Interviewer: The target is an antibiotic biosynthesis monooxygenase from Pseudomonas alcaligenes: MPQAIVGLVSCQAMRNQAATLEQRLVELQQRILTDAACQGCELLRQGEVWQLRGLWVSRQALEANLRLPHLQEMLGRLLGEGLVQRLELYQEASGFSRSSGG

The starting binder is an antibody Fv, numbered sequentially along each chain: VH: QVQLVQSGAEVKKPGSSVKVSCKASGDVFPFSIFSWVRQAPGQGLEWMGGIIPISDKANYAPKFQDTVTITADKSTNTVYMEMRSLRSEDTAVYYCASYPLYYDEGDYSDPWGQGTLVTVSS VL: QSALTQPASVSGSPGQSITISCTGTSSDIGGYDFVSWYQQHPGKAPKLMIFDVSKRPSGVSNRFSGSKSGNTASLTISGLQVEDEADYYCSSEHDLIVVTVFGGGTKLTVL

Predicted structure:
């Protein structure tokens, strides 16, 4: 049974673009929440870094969402419109524990 | 986990053009930045430019702005660097390298291609 | 874009620790945590040893470590081995995620 994972979109805003970046990330958040495999998605800010933190039913579901044309277009626009200094897409490392002796 | 395989060595005359390919393995090609870096014999690494396939945005070092075109073909997972108006001082090994935008935490890598020797001589 | 400054060469004996410096400006190393270090043996492509100042990719020995202070990043190699003899380059992104600046390289000799 696939384990739930946390998927992250982490952005560092380009100078003078923080408000616009946040608006785009709210739009992206709302689009991500339309995916039935996304169990929740919150937008967090820590200094000059914003993160969309999504909870997904599986890694496969996260990756399927990332391959959707509209998701690629929205992420590509963050870079193409010059809104971000840094953009990273990653999942928290998931470990399959061999707790049964494994 | 991504491997980059470049096209083979080329011998060119001054004034001609060369187009070097860099084919990436993996389903996440659009989620990487690709750079082209050259190294003349006995010299250091020189960044020429790069491309972000997901946005189709390319950037160039000023020195190469007028002679280099970098493109990406997502259907073949291939990035290209074309250099025009070649001169003998453009003789170098040309590398492609990638910087992943999508990765597993703890499994990060920044692969380089094997390099493509371009020799420009009359 | 300014080049990053590295010493032309450094040397050490097997088992020692050595440090290679990489000095930039507040527009690159001083302003951002996007510093990488590459190892290059003769005739080979560069290999990433350190990214984001201090992080190691999979398969890179913990003998390699990175840090920065102000406008200067440092690569430290502990427990020096003969196979560490190579050229080492630092790099940094300058304001844009795609734009990269390299240092001039440092030749490490293991005596």
């Amino acid at each position: 049974m696939p384990q739930a994972i946390v998927g992250l979109v982490s952005c560092q805003a380009m100078r003078n673009q923080a408000a616009t970046l946040e608006q785009r990330l709210v739009e992206l958040q709302q689009r991500i929440l339309t995916d039935a495999a996304c169990q929740g998605c919150e937008l967090l800010r820590q200094g000059e870094v914003w993160q969309l933190r999504g909870l997904w039913v599986s890694r496969q579901a996260l990756e399927a969402n990332l391959r959707l044309p509209h998701l690629q277009e929205m992420l590509g626009r963050l870079l193409g419109e010059g809104l971000v200094q840094r953009l990273e897409l990653y999942q928290e490392a998931s470990g399959f524990s061999r707790s049964s002796g494994g | 986990q991504v491997q980059l395989v470049q096209s083979g060595a080329e011998v060119k005359k001054p004034g001609s053009s060369v187009k070097v390919s860099c084919k990436a393995s993996g389903d996440v090609f659009p989620f990487s930045i690709f750079s082209w870096v050259r190294q003349a014999p006995g010299q250091g690494l020189e960044w020429m430019g790069g491309i972000i396939p997901i946005s189709d945005k390319a950037n160039y070092a000023p020195k190469f702005q007028d002679t280099v075109t970098i493109t990406a073909d997502k259907s073949t997972n291939t990035v290209y660097m074309e250099m025009r108006s070649l001169r003998s001082e453009d003789t170098a090994v040309y590398y492609c390298a990638s910087y992943p935008l999508y990765y597993d935490e703890g499994d990060y890598s920044d692969p380089w291609g094997q390099g493509t020797l371009v020799t420009v001589s009359s | 874009q300014s080049a990053l400054t590295q010493p032309a060469s450094v040397s050490g004996s097997p088992g020692q620790s050595i440090t290679i410096s990489c000095t930039g400006t507040s527009s690159d190393i001083g302003g951002y945590d996007f510093v990488s270090w590459y190892q290059q043996h003769p005739g080979k492509a560069p290999k990433l040893m350190i990214f984001d100042v201090s992080k190691r990719p999979s398969g890179v020995s913990n003998r390699f470590s990175g840090s920065k202070s102000g406008n200067t990043a440092s690569l430290t190699i502990s427990g020096l081995q003969v196979e560490d003899e190579a050229d080492y380059y630092c790099s940094s992104e300058h304001d844009l995620i795609v734009v990269t600046v390299f240092g001039g390289g440092t030749k490490l000799t293991v005596l």

How does it sit?

Designer: It has no reliable placement on the target. Every structure and outcome here is computed, and none is backed by experiment.

Interviewer: Does heavy-chain S55N/Y102V with light-chain F34Y/L96F compromise binding?

Designer: Yes, predicted binding drops. Neither version finds a dependable pose, so contacts cannot explain why.

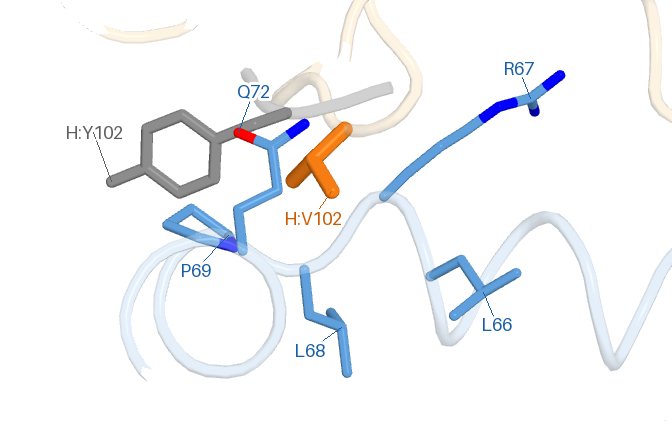
Heavy-chain Y102V near target Leu66, Arg67 and Gln72, with the old binder laid onto the new pose, the old side chain gray, the new orange and the target blue. Dashes in these pictures mark polar contacts in a single prediction; the text goes by what most predictions agree on, which may be fewer bonds.

Interviewer: Imagine the start with heavy-chain D27P/I52F/L101S/D104G. How would affinity compare?

Designer: Lower, as modelled. These substitutions span all three heavy-chain binding loops, and the pose remains uncertain. The start stays our parent sequence.

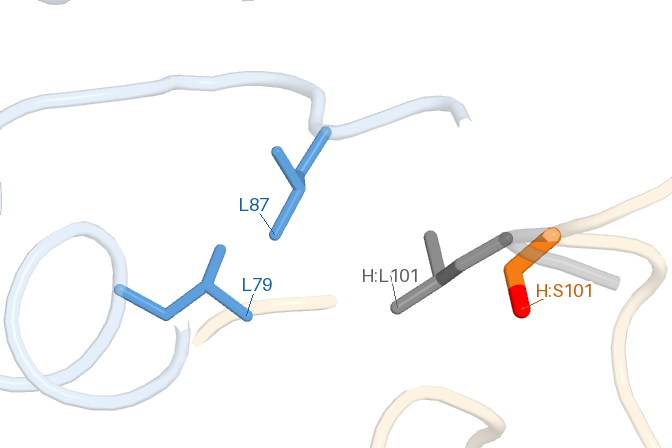
Heavy-chain L101S with target Leu79 and Leu87.

Interviewer: Is heavy-chain V28F an improvement or a regression?

Designer: A predicted improvement, and it becomes the parent sequence. A defined pose appears, with Phe28 in CDR-H1 lying against Glu63, Leu66 and Arg67 on a target helix. The ring probably anchors the loop by covering more nonpolar surface than valine can.

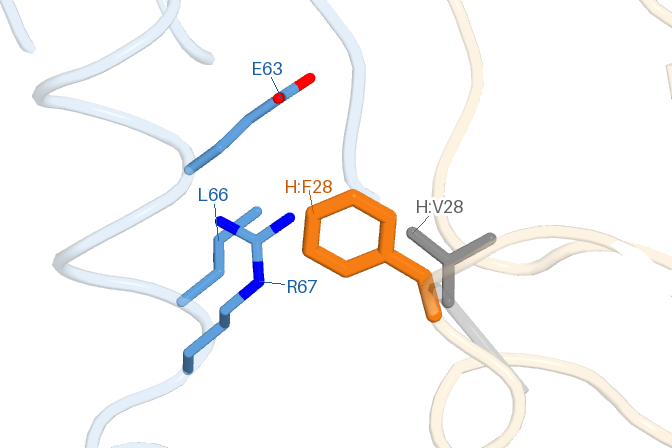
Heavy-chain V28F with target Glu63, Leu66 and Arg67.

Interviewer: What is the effect of light-chain L96I?

Designer: Neutral, by prediction. Leu96 in CDR-L3 only grazes target Met14 and Gln85, and isoleucine makes no lasting contact, so little seems at stake. Leucine stays.

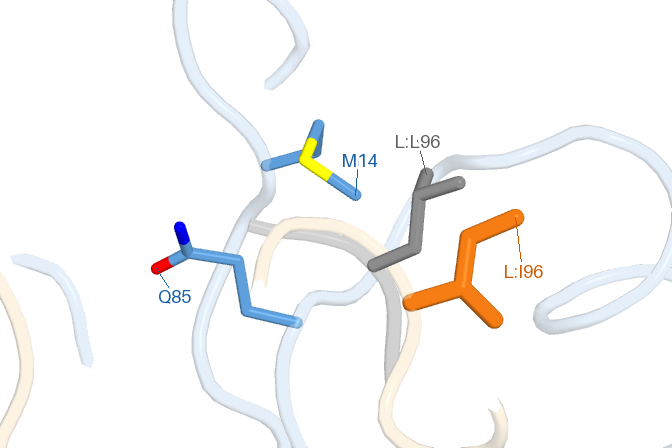
Light-chain L96I with target Met14 and Gln85.

Interviewer: Would heavy-chain F28N/G106I bind weaker or stronger?

Designer: Much weaker, the prediction says. Small, polar asparagine replaces the ring on the target helix, and the pose becomes uncertain again. That suggests a lost anchor, though replacing flexible Gly106 in CDR-H3, which has no stable contact, may also matter.

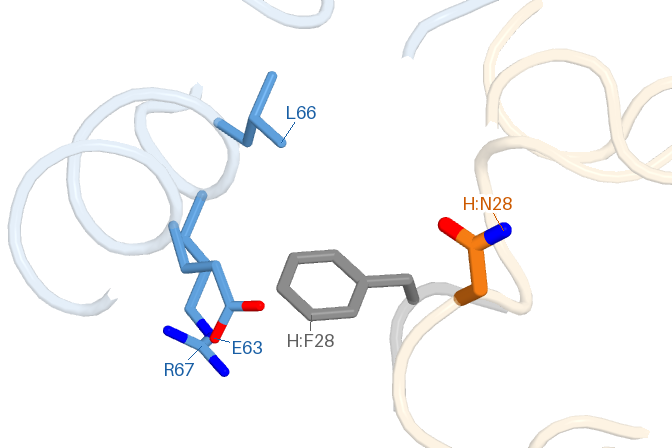
Heavy-chain F28N laid onto the earlier pose, with target Glu63, Leu66 and Arg67.

Interviewer: Does heavy-chain I54L/S55L compromise binding?

Designer: No, predicted binding improves, and both CDR-H2 substitutions carry forward. Leu54 keeps isoleucine's contacts with target Gln72, Leu75 and Gly76. Position 55 moves from target Gly76 and Leu79 to Leu79 and Gly80. Glycines leave a helix surface open, which plausibly suits leucines, but neither substitution is tested alone.

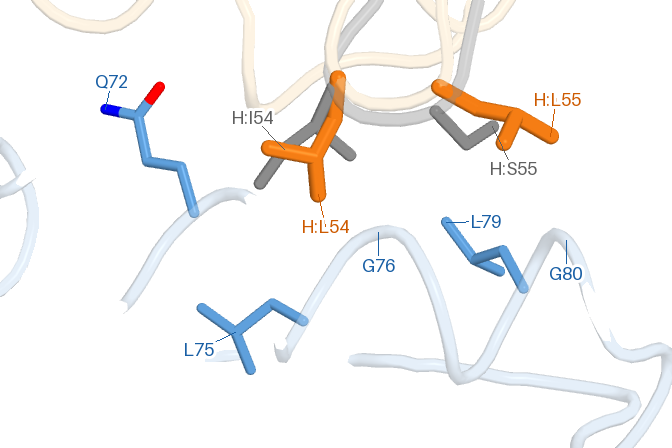
Heavy-chain I54L/S55L with target Gln72, Leu75, Gly76, Leu79 and Gly80.

Interviewer: Suppose only heavy-chain L101F changes. How does affinity compare?

Designer: Predicted affinity is comparable, so the parent sequence stands. This CDR-H3 position keeps its backbone hydrogen bond to Leu89 on a target strand. The ring adds packing against target Leu87 and Leu89, without a clear benefit.

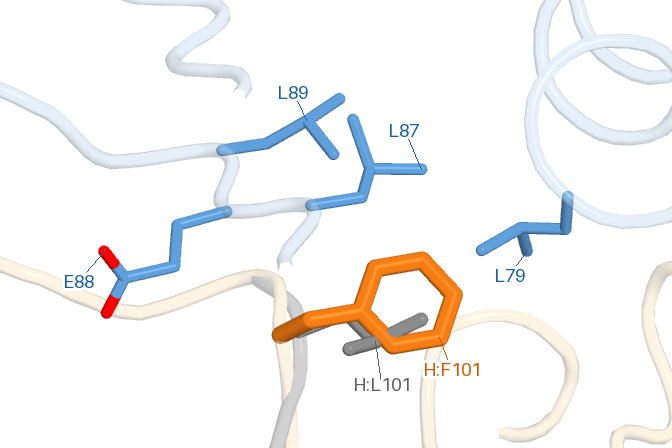
Heavy-chain L101F with target Leu79, Leu87, Glu88 and Leu89.

Interviewer: Is heavy-chain L101F/D110E with light-chain H94T/L96I an improvement or a regression?

Designer: A computed improvement, and all four are kept. Phe101 again lies on the target's two strand leucines. Light-chain Thr94 makes a backbone hydrogen bond to target Gln85, which histidine only brushed. Positions 110 and 96 have no persistent contact before or after. L101F and L96I were each neutral alone, so the gain may come from the other two or from the combination.

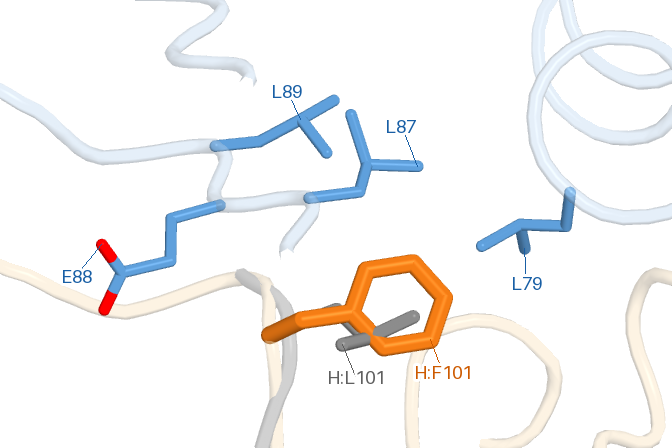
Heavy-chain L101F with target Leu79, Leu87, Glu88 and Leu89.

Interviewer: What does heavy-chain I33L/Y99K with light-chain E93Q/V98T do?

Designer: Positive, as predicted, giving a new parent sequence. The contacts do not explain it. None of the new residues holds onto the target, and light-chain position 93 gives up a faint touch on target Gln85. Heavy-chain Phe31 also leaves target Leu66, and light-chain Phe34 leaves Gln85.

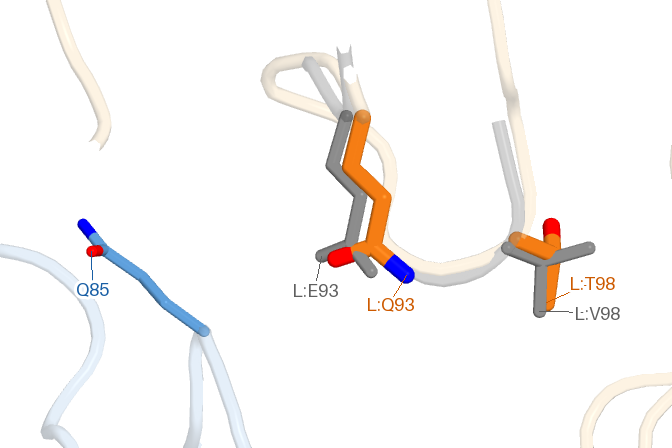
Light-chain E93Q/V98T with target Gln85.

Interviewer: Would heavy-chain D104N with light-chain R56Y bind weaker or stronger?

Designer: Roughly equal in the prediction, so neither is kept. Asp104 in CDR-H3 forms a salt bridge with target Arg59, whereas asparagine packs against and hydrogen-bonds to target Gln91. One polar contact may offset the other. Light-chain position 56 has no regular contact either way.

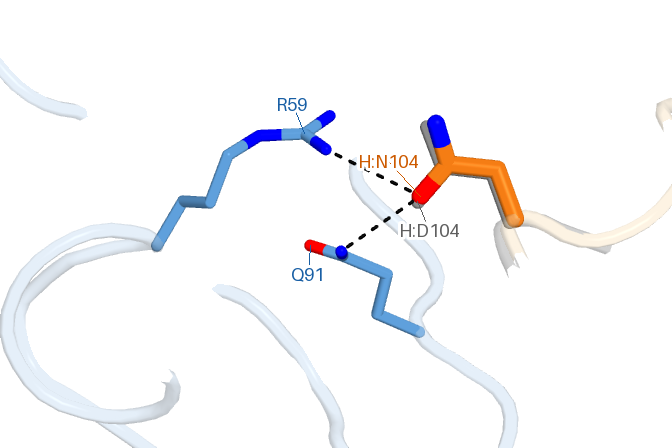
Heavy-chain D104N with target Arg59 and Gln91.

Interviewer: Does light-chain T100I compromise binding?

Designer: No, it improves predicted binding and joins the parent sequence. Neither residue engages the target, but its CDR-L3 neighbors gain contacts: Thr94 regains its backbone hydrogen bond to target Gln85, and Asp95 settles against target Met14 and Gln85. Isoleucine may help position the loop.

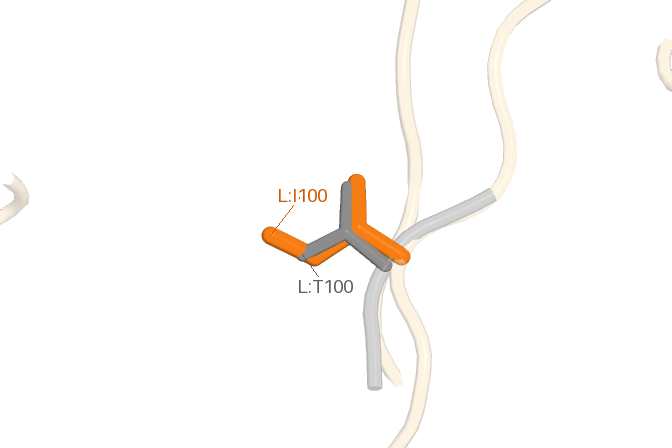
Light-chain T100I, with no target residue close enough to draw.

Interviewer: Imagine changing only light-chain D95R. How would affinity compare?

Designer: Lower, we expect. Aspartate rests on target Met14 and Gln85, while arginine just skims Met14. Light-chain Phe34 picks up Gln85, but neighboring Ile96 loses both its packing on target Leu79 and its backbone hydrogen bond with Gln85. The long, positive side chain seems to unsettle the loop.

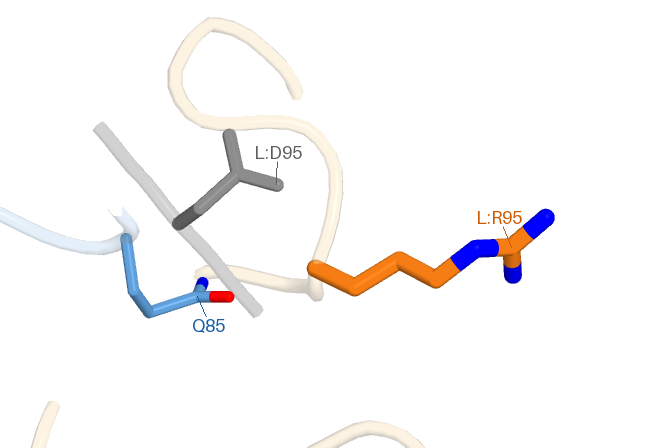
Light-chain D95R with target Gln85, the old binder laid onto the new pose.

Interviewer: Is heavy-chain F101W an improvement or a regression?

Designer: A large predicted regression. The backbone hydrogen bond survives, but the side chain shifts from target Leu87 and Leu89 to Leu79 and Leu87. Since leucine and phenylalanine both serve here, tryptophan is probably too bulky.

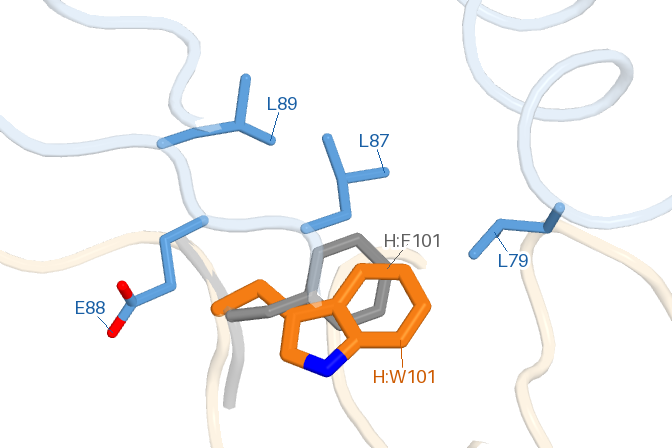
Heavy-chain F101W with target Leu79, Leu87, Glu88 and Leu89.

Interviewer: What is the effect of heavy-chain F28K/F31I/L55N with light-chain F34L?

Designer: Strongly negative, as computed. Of the three target helix residues under Phe28, lysine only brushes Glu63. Phe31 covers target Gln72, Leu75 and Leu89, while isoleucine scarcely reaches Leu89. Asn55 trades target Gly80 for packing and a hydrogen bond at Gly76, and light-chain Leu34 still meets target Arg86.

The pose shifts, costing backbone hydrogen bonds from heavy-chain Tyr103 to target Gln91 and from light-chain Thr94 to target Gln85. Losing the two CDR-H1 rings is a plausible cause, though no substitution is isolated.

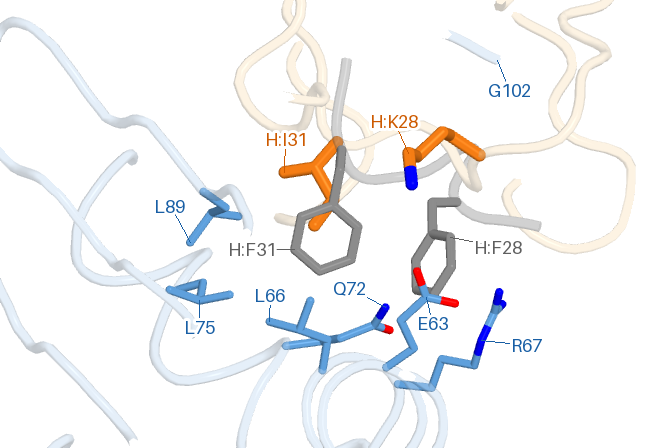
Heavy-chain F28K/F31I with target Glu63, Leu66, Arg67, Gln72, Leu75 and Leu89.

Interviewer: Would heavy-chain Y102K with light-chain I96V bind weaker or stronger?

Designer: Far weaker, by prediction. Tyr102 hydrogen-bonds to target Glu63 and Gln91 while packing against Glu63, Leu66 and Leu89. Lysine makes a salt bridge with Glu63 but loses Leu66 and Gln91. The shorter Val96 gives up target Leu79 and the backbone bond with Gln85, and heavy-chain Phe31 and Leu54 shed contacts too. The new charge pair apparently cannot cover those losses.

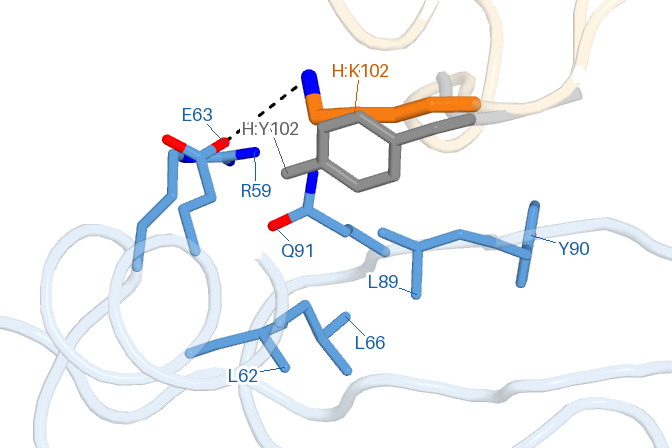
Heavy-chain Y102K with target Glu63, Leu66, Leu89 and Gln91.

Interviewer: Does heavy-chain L54A/Y102K/E105K with light-chain D95Y compromise binding?

Designer: Yes, severely in the prediction, and no reliable pose remains. All four replace contact residues. Besides the Leu54, Tyr102 and Asp95 contacts we have seen, Glu105 lies against target Tyr90, Glu92 and Ala93, hydrogen-bonding to the backbone of Gln91 and Ala93. The blame cannot be divided.

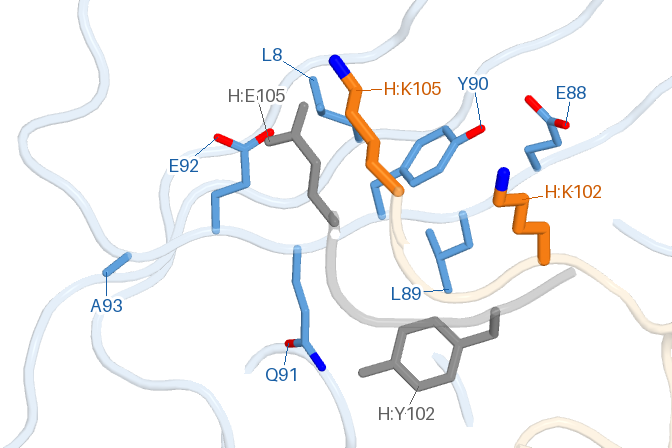
Heavy-chain Y102K/E105K with target residues including Leu89, Tyr90, Gln91, Glu92 and Ala93.

Interviewer: Which design comes out best?

Designer: The parent sequence established by light-chain T100I: VH: QVQLVQSGAEVKKPGSSVKVSCKASGDFFPFSLFSWVRQAPGQGLEWMGGIIPLLDKANYAPKFQDTVTITADKSTNTVYMEMRSLRSEDTAVYYCASKPFYYDEGDYSEPWGQGTLVTVSS VL: QSALTQPASVSGSPGQSITISCTGTSSDIGGYDFVSWYQQHPGKAPKLMIFDVSKRPSGVSNRFSGSKSGNTASLTISGLQVEDEADYYCSSQTDIITVIVFGGGTKLTVL

It carries heavy-chain V28F/I33L/I54L/S55L/Y99K/L101F/D110E and light-chain E93Q/H94T/L96I/V98T/T100I. Its modelled interface is confident, and its predicted binding is far better than the start's.

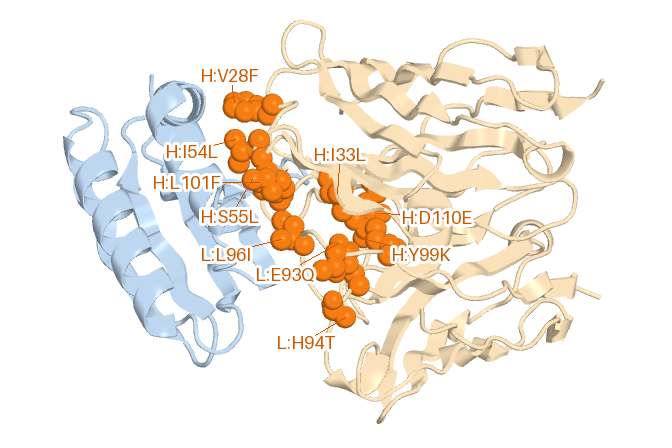
The whole final complex, with the target pale blue, the binder pale orange and side chains that differ from the start as orange spheres.

Interviewer: What does this target want from a binder?

Designer: The predictions favor nonpolar cover on its helices and backbone pairing along its strand. On the heavy chain, that means aromatic rings at 28 and 31, leucines at 54 and 55, and phenylalanine or leucine at 101. Tyr102 bridges helix and strand, while the backbones of residues 101, 103 and 105 bond to target Leu89 and Gln91. Salt bridges join heavy-chain Asp27 to target Arg67 and light-chain Asp52 to target Arg86, though heavy-chain Asp104's bridge appears replaceable.

On the light chain, they favor Thr94, Asp95 and Ile96 around target Gln85, apparently supported by Ile100. They argue against tryptophan at heavy-chain 101, arginine at light-chain 95, and combinations that replace the contacting heavy-chain rings with smaller or charged side chains.